The starting design was a 64-residue minibinder with three helices, modelled against the toluene tolerance protein from Ectothiorhodospiraceae.

Target: MRFLRLQSLLLLMSAALAFGAVAQANPGDPVEVVQTSANRVLQLLRDNEDRLNSDSRFVYDLVEEEILPLVDVEGMSRLILARHWRTATPEQRERFVEAFTDTMVRAYAGQLAEHADKRIIVNERRSRTDGNRASVATEIVVGQGRPNIPVVYDLRVVDGKWKAFNLTVESWSLVTNFRTSFGNEIESARSEAEGLENLIQRLERRDGALVEEAVGS

Starting binder: DELDDYDDDDRDVMRMILENAGGDKSEKGRRLMRVLMKILFGDDDVDDDDEELQLYVFIVLFFL

Computed backbone of the complex, before any changes:
């Protein structure tokens, strides 16, 4: 009897850990999710200024642990590839998602130290939530008399958590611009299959180069 | 039609994106994409010292 209860408890705990279930069964308010994440990242950067230029592993790990779990990387990849996602093989889908995500994270980690002093203001009045979808309006404080920069994060609920799948800086959308650029690259090849494979390999080569730079620092 | 490439759920979220994005055809938007592609694909010839543009590059990369 006691062994069965202990084994059941261990299985329940393991299932919760395997799904990454935090006390977030209700996804909560997407405005608070964005605000909390931005504030936490900026606070970690301020508290660790001495490591930002000397410890590339710390910066990369911060991004991977604090930001990436809040991004719908598969959904975003699917939106970017559009019809090419449907013709991609399951292997190509996995390779694109992994290579694009890893390249973006490494490029992002390289930029964090320069901008750790920036502030983000969430504009609740211009933010919208509609069921499992939301647009969170923010402003980046530039200072020195310059206007703030409006940034809108588009989120949806994935596995019980709010995750971002696009941002728009003023009128410039990440998803639509990468879709145009990657779409043009794919369609310029002799065939769609060749174009998609070439794009994936280019991202994979760039990710390898960024990893080599991080190790060598 | 841009939306014809997507299944129902993705079509709805793509509609959200397009409503927020005003079809940026500005010189700044084109310069931003050029700089991002050079950063992401390893071309180091960044020829733009515009402080606002560099901040836009950071904002895009900060998202991810």
């Amino acid at each position: 009897m006691r062994f069965l209860r202990l084994q059941s408890l261990l299985l329940l705990m393991s299932a919760a850990l395997a799904f990454g279930a935090v006390a977030q069964a209700n996804p909560g308010d997407p405005v608070e999710v964005v605000q909390t994440s931005a504030n936490r990242v900026l606070q970690l950067l301020r508290d660790n200024e001495d490591r930002l230029n000397s410890d590339s592993r710390f910066v990369y790990d911060l991004v991977e642990e604090e930001i990436l779990p809040l991004v719908d990387v598969e959904g975003m990849s699917r939106l970017i590839l559009a019809r090419h996602w449907r013709t991609a093989t399951p292997e190509q889908r996995e390779r694109f998602v992994e290579a694009f995500t890893d390249t973006m994270v490494r490029a992002y980690a390289g930029q964090l130290a320069e901008h750790a002093d920036k502030r983000i203001i969430v504009n609740e009045r211009r933010s919208r939530t509609d069921g499992n979808r939301a647009s969170v309006a923010t402003e980046i404080v530039v200072g020195q008399g310059r206007p703030n920069i409006p940034v809108v994060y588009d989120l949806r609920v994935v596995d019980g958590k709010w995750k971002a799948f696009n941002l728009t800086v003023e009128s410039w959308s990440l998803v639509t611009n990468f879709r145009t650029s990657f779409g043009n690259e794919i369609e310029s090849a002799r065939s769609e299959a060749e174009g998609l494979e070439n794009l994936i390999q280019r991202l994979e080569r760039r990710d390898g180069a960024l990893v080599e730079e991080a190790v060598g620092s | 039609d841009e939306l014809d490439d997507y299944d129902d759920d993705d079509r709805d979220v793509m509609r959200m994106i397009l409503e927020n994005a005003g079809g940026d055809k500005s010189e700044k938007g084109r310069r931003l994409m050029r700089v991002l592609m050079k950063i992401l694909f390893g071309d180091d010839d960044v020829d733009d010292d515009d402080e606002e543009l560099q901040l836009y590059v950071f904002i895009v990369l900060f998202f991810l």

The binder's acidic N-terminal stretch and first helix faced target arginines, including R78, R133 and R156. Its second helix lay along target W172, F178 and F182, while its third reached into a hydrophobic pocket lined by target M76, M104 and Y153. Every structure and outcome here was predicted, and none comes from measurement.

## Trial 1: E2I+M33Q

E2I+M33Q left the design about as likely to bind, by the model. In the binder's opening loop, I2 still touched target R179 but gave up the salt bridge. In helix 2, Q33 traded contact with target F178 for hydrogen bonds to W172 and S181. The starting design remained the current lead.

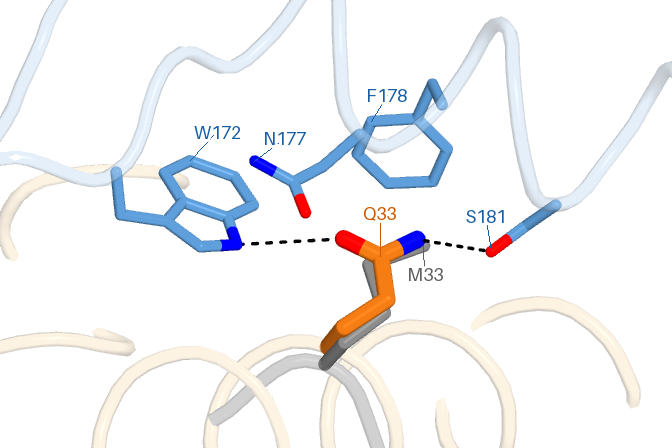
M33Q beside target W172, N177, F178 and S181, with the old side chain gray, the new one orange and target residues blue. Throughout, dashed lines are the polar contacts of just the one model drawn; only those that persist from model to model count as bonds in the text.

## Trial 2: I17R+D24L+L36V

With I17R+D24L+L36V, predicted binding became far less likely. In helix 1, I17 had rested against target F165, N166 and V175, whereas arginine only grazed T176. Loop residue L24 gained a backbone hydrogen bond with target E170, and position 36 in helix 2 shifted from target W172 to F178. Placing a charge on a largely nonpolar patch is a plausible cause, though no edit was isolated.

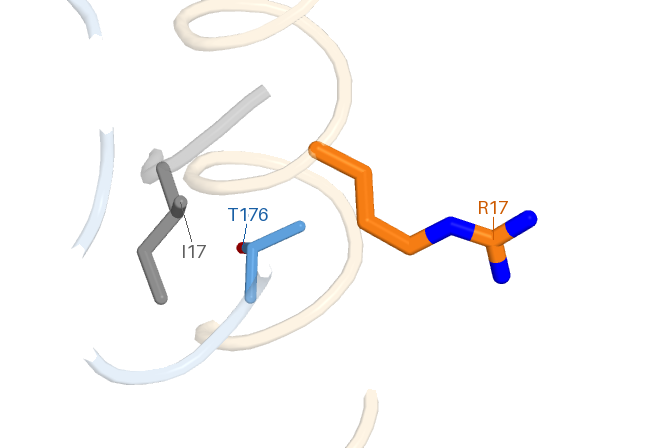
I17R near target T176, with the old binder laid onto the new pose.

## Trial 3: Y6K+F63V

The model judged Y6K+F63V less likely to bind. Loop residue Y6 had hydrogen-bonded to target R179 and the L79 backbone; lysine instead put a positive charge near target R78. In the pocket, V63 kept target Y153 and L167 but lost others, including M76 and L174. Repulsion, lost contacts or both may have mattered.

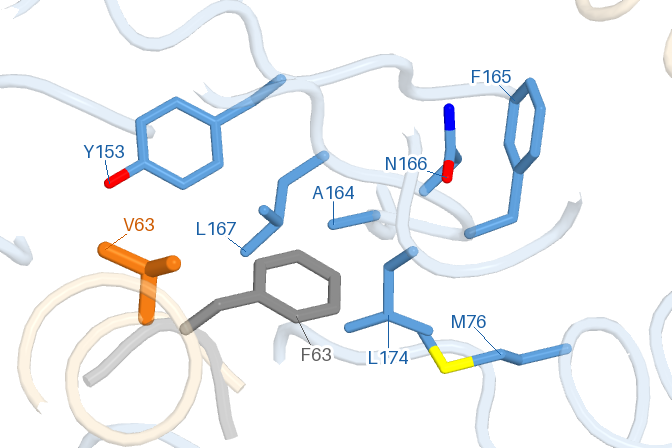
F63V among target residues including M76, Y153, L167 and L174.

## Trial 4: V13E+L64F

V13E+L64F made binding more likely in the model, and this design became the current lead. In helix 1, E13 formed salt bridges with target R133 and R156, which valine had merely leaned against. At the C-terminus, F64 kept target M76 and M104, lost V71, and reached F100 and L174. Charge pairing and a better-filled pocket could each have helped.

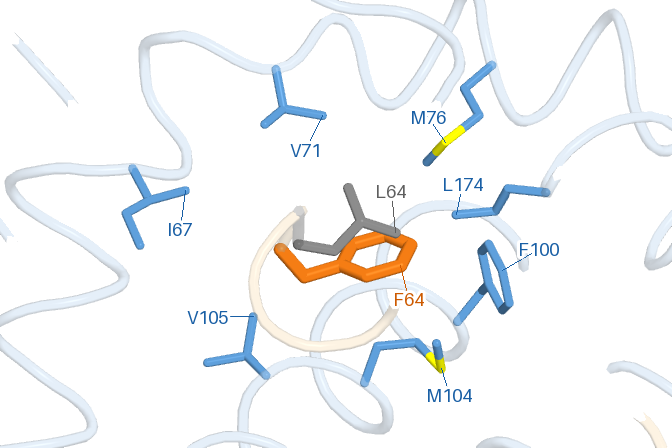
L64F with target residues including V71, M76, F100, M104 and L174.

## Trial 5: N20H+M33Q

Adding N20H+M33Q made little difference to the predicted chance of binding. In helix 1, H20 kept the hydrogen bond to target D154, added one to S135, and touched V152 and T168. Binder Q33 again bonded to target W172 and S181, while binder G29 lost its backbone bond to W172. Neither edit was kept.

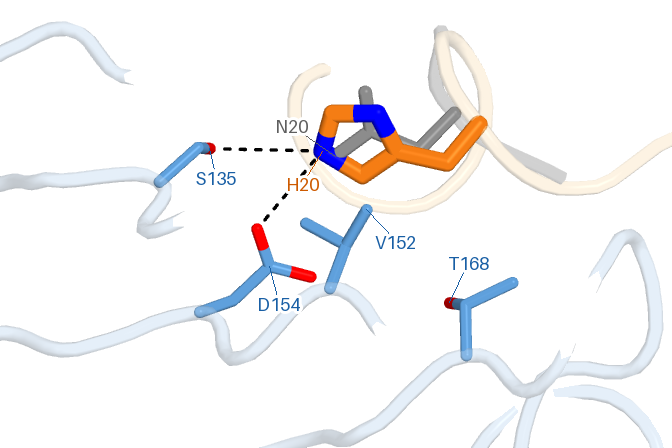
N20H beside target S135, V152, D154 and T168.

## Trial 6: D12E+F41R

D12E+F41R was, by the model, about as likely to bind as the current lead, which stood. In helix 1, the longer E12 made fuller contact with target R133. In helix 2, R41 abandoned phenylalanine's hydrophobic contacts with target F182, L199 and L203, and only brushed R202 and R206. The contacts do not explain why that loss was tolerated.

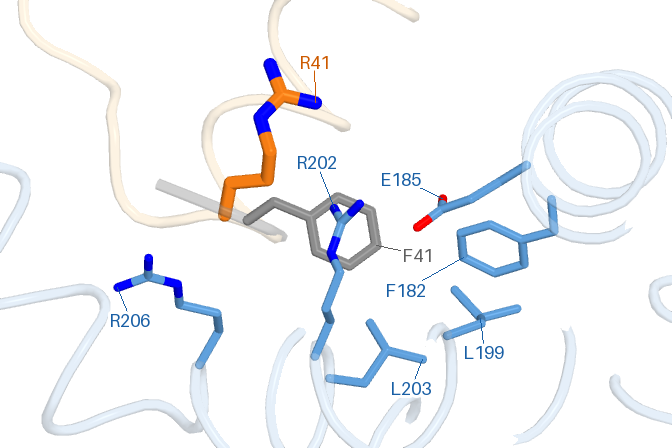
F41R near target F182, L199, R202, L203 and R206.

## Trial 7: E2I+M14I+M33Q

The modelled likelihood of binding held steady with E2I+M14I+M33Q, so the current lead stayed. Binder I2 settled against target R179, which glutamate had only skimmed in the current lead. In helix 1, I14 met target L79 as methionine had, a conservative hydrophobic swap. Binder Q33 repeated its earlier hydrogen bonds.

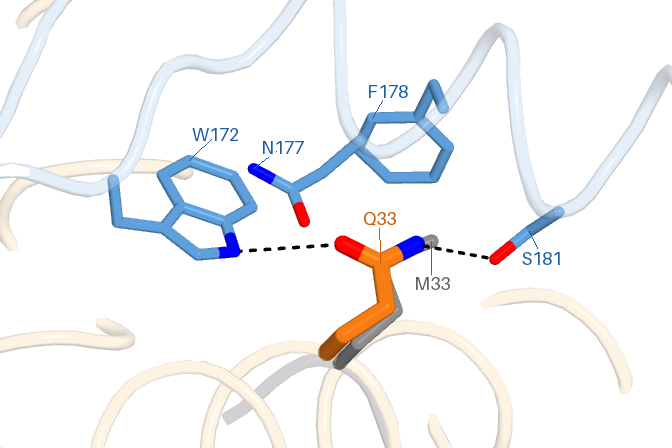
M33Q with target W172, N177, F178 and S181.

## Trial 8: D12E+M37Q

D12E+M37Q came out neither clearly more nor less likely to bind in the model, and was set aside. Binder E12 again lay against target R133. In helix 2, M37 had nestled against target S181 and F182, whereas glutamine hydrogen-bonded to S181. That polar contact may have offset the lost packing.

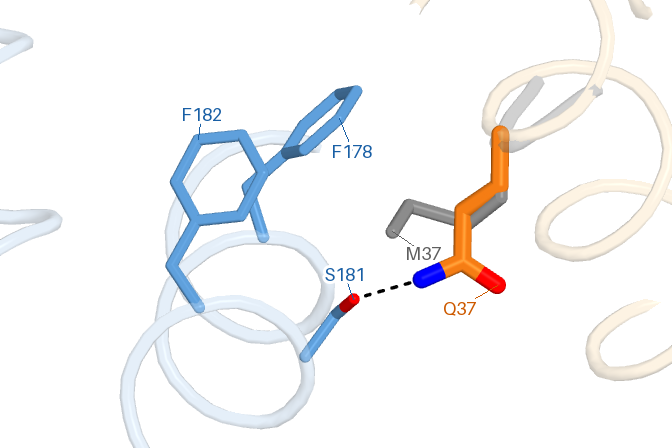
M37Q beside target F178, S181 and F182.

## Trial 9: F58R+F63Y

F58R+F63Y lowered the predicted likelihood of binding. In helix 3, R58 kept target H115 but lost Q111 and L112. Binder Y63 left phenylalanine's site around target M76, L167 and L174 for I120 and I140, with a backbone hydrogen bond to Y153. The added hydroxyl may have fitted the original site poorly, but the arginine could also be responsible.

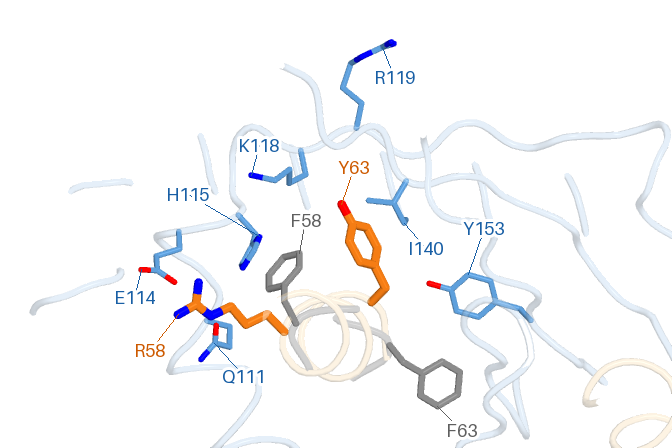
F63Y and F58R near target Q111, H115, I140 and Y153, with the old binder laid onto the new pose.

## Trial 10: I17K+F58D+V60W

By the model, I17K+F58D+V60W was far less likely to bind. The binder could not be placed reliably, so its new contacts are unknown. Previously, I17 had met target F165 and V175, F58 had met target L112 and H115, and V60 in helix 3 had met target W172. New charges and a much bulkier ring probably disrupted that fit.

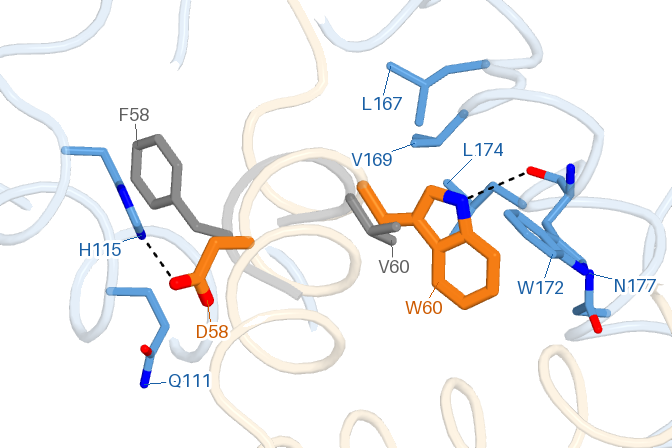
V60W and F58D with target residues including Q111, H115, W172 and L174.

## Trial 11: D10H+D12E

After D10H+D12E, binding was predicted to be about as likely as before, and the current lead was unchanged. In helix 1, H10 replaced the salt bridge to target R78 with a hydrogen bond and stayed against L79. Binder E12 again reached target R133. A polar partner for R78 may have sufficed in this combination.

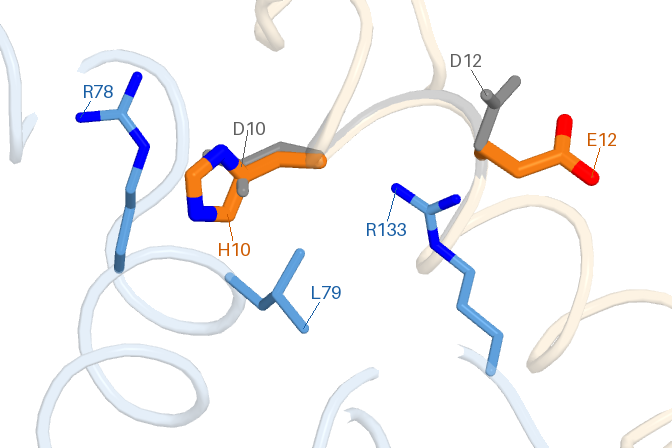
D10H and D12E beside target R78, L79 and R133.

## Trial 12: E2I+N20H+F62S

E2I+N20H+F62S was more likely to bind, by the model, and all three edits joined the current lead. Binder I2 rested against target R179, and H20 added target V152 and T168 while still bonding to D154. In helix 3, S62 kept target Y108 but lost target V41 and L42. Nearby, binder V60 gained target L174, and binder F64 gained target V105.

Perhaps the smaller serine let helix 3 settle. E2I and N20H had each appeared in neutral trials, but always with M33Q, so the credit cannot be assigned.

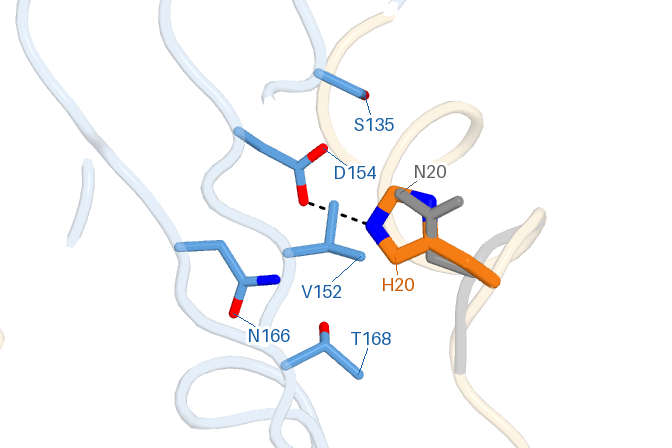
N20H among target S135, V152, D154, N166 and T168.

## Trial 13: M33Q+E52D

The model found binding less likely with M33Q+E52D. Binder Q33 lost methionine's contacts with target W172 and F178, bonding instead to S181 and the N177 backbone. In helix 3, D52 formed a salt bridge with target R146, where glutamate had lacked a steady partner. Since M33Q had been tolerated in other combinations, the contacts leave the cause unclear.

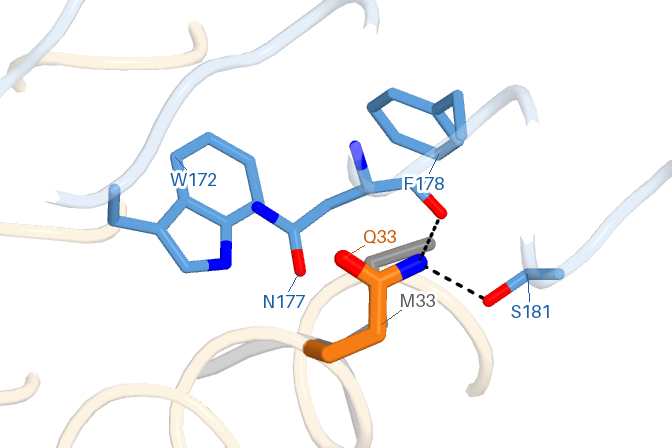
M33Q near target W172, N177, F178 and S181.

## Trial 14: G29M+F63Q

G29M+F63Q left the predicted chance of binding roughly level and was not carried forward. In helix 2, M29 lay against target W172 in place of glycine's backbone hydrogen bond. Binder Q63 lost several pocket contacts but kept target M76, L167 and L174, and bonded to the L167 backbone. Holding this site, unlike valine or tyrosine, may explain the tolerance, although M29 could have compensated.

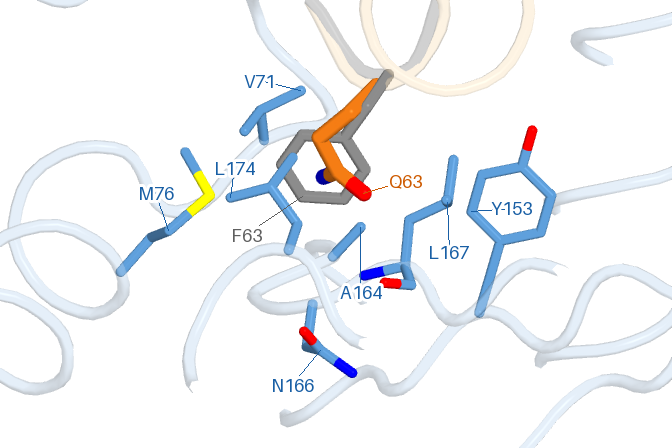
F63Q among target residues including M76, Y153, L167 and L174.

## Trial 15: I2F+D10S+G22Y

I2F+D10S+G22Y gave a design that the model considered less likely to bind. Binder F2 stayed against target R179 and added a backbone hydrogen bond, while loop residue Y22 preserved glycine's backbone bond with target S171. Binder S10 hydrogen-bonded to target R78 but lost the salt bridge and the packing against R78 and L79. Histidine had kept that packing, so its loss may matter more than the charge, though the new aromatic rings could share the blame.

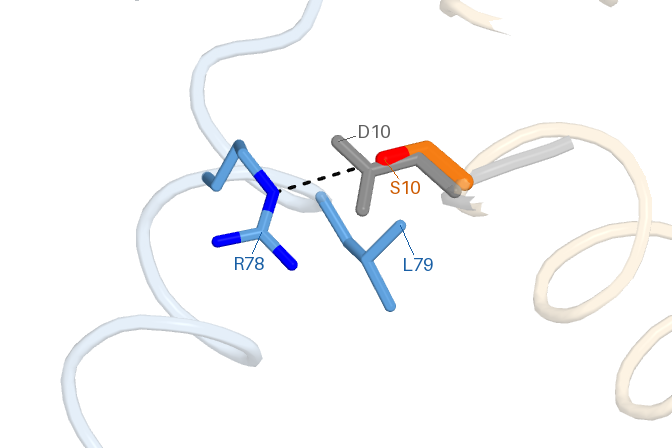
D10S beside target R78 and L79.

## What this target wants

The best design came from trial 12 and carried E2I+V13E+N20H+F62S+L64F. By the model, it was far more likely to bind than the start, with a confidently predicted interface.

Final binder: DILDDYDDDDRDEMRMILEHAGGDKSEKGRRLMRVLMKILFGDDDVDDDDEELQLYVFIVLSFF

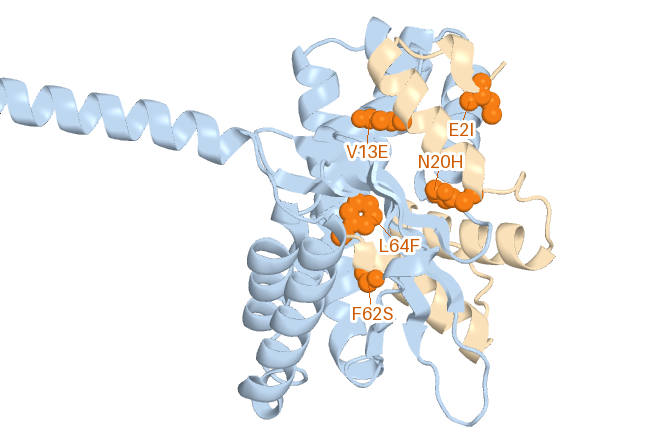
The final complex, with the target pale blue, the binder pale orange and side chains that differ from the start as orange spheres.

The predictions favor a binder that meets the target's arginines with acids at positions 5, 9, 10 and 13, supported by tyrosine at 6. They also favor a hydrophobic residue at 17 against target F165 and V175, and accept histidine at 20 beside target D154. Helix 2 covers the target's aromatic patch with nonpolar residues at 32, 33, 36 and 40, while 37 and 41 tolerated polar replacements. In helix 3 and the tail, the favored pattern is phenylalanine at 58 and 64, a small residue at 62, and a side chain at 63 that reaches target M76, L167 and L174.

The predictions disfavor designs with a charge at binder position 17 or 58, lysine at 6, serine at 10, tryptophan at 60, or valine or tyrosine at 63. Because every edit came with others, each of these preferences is an inference.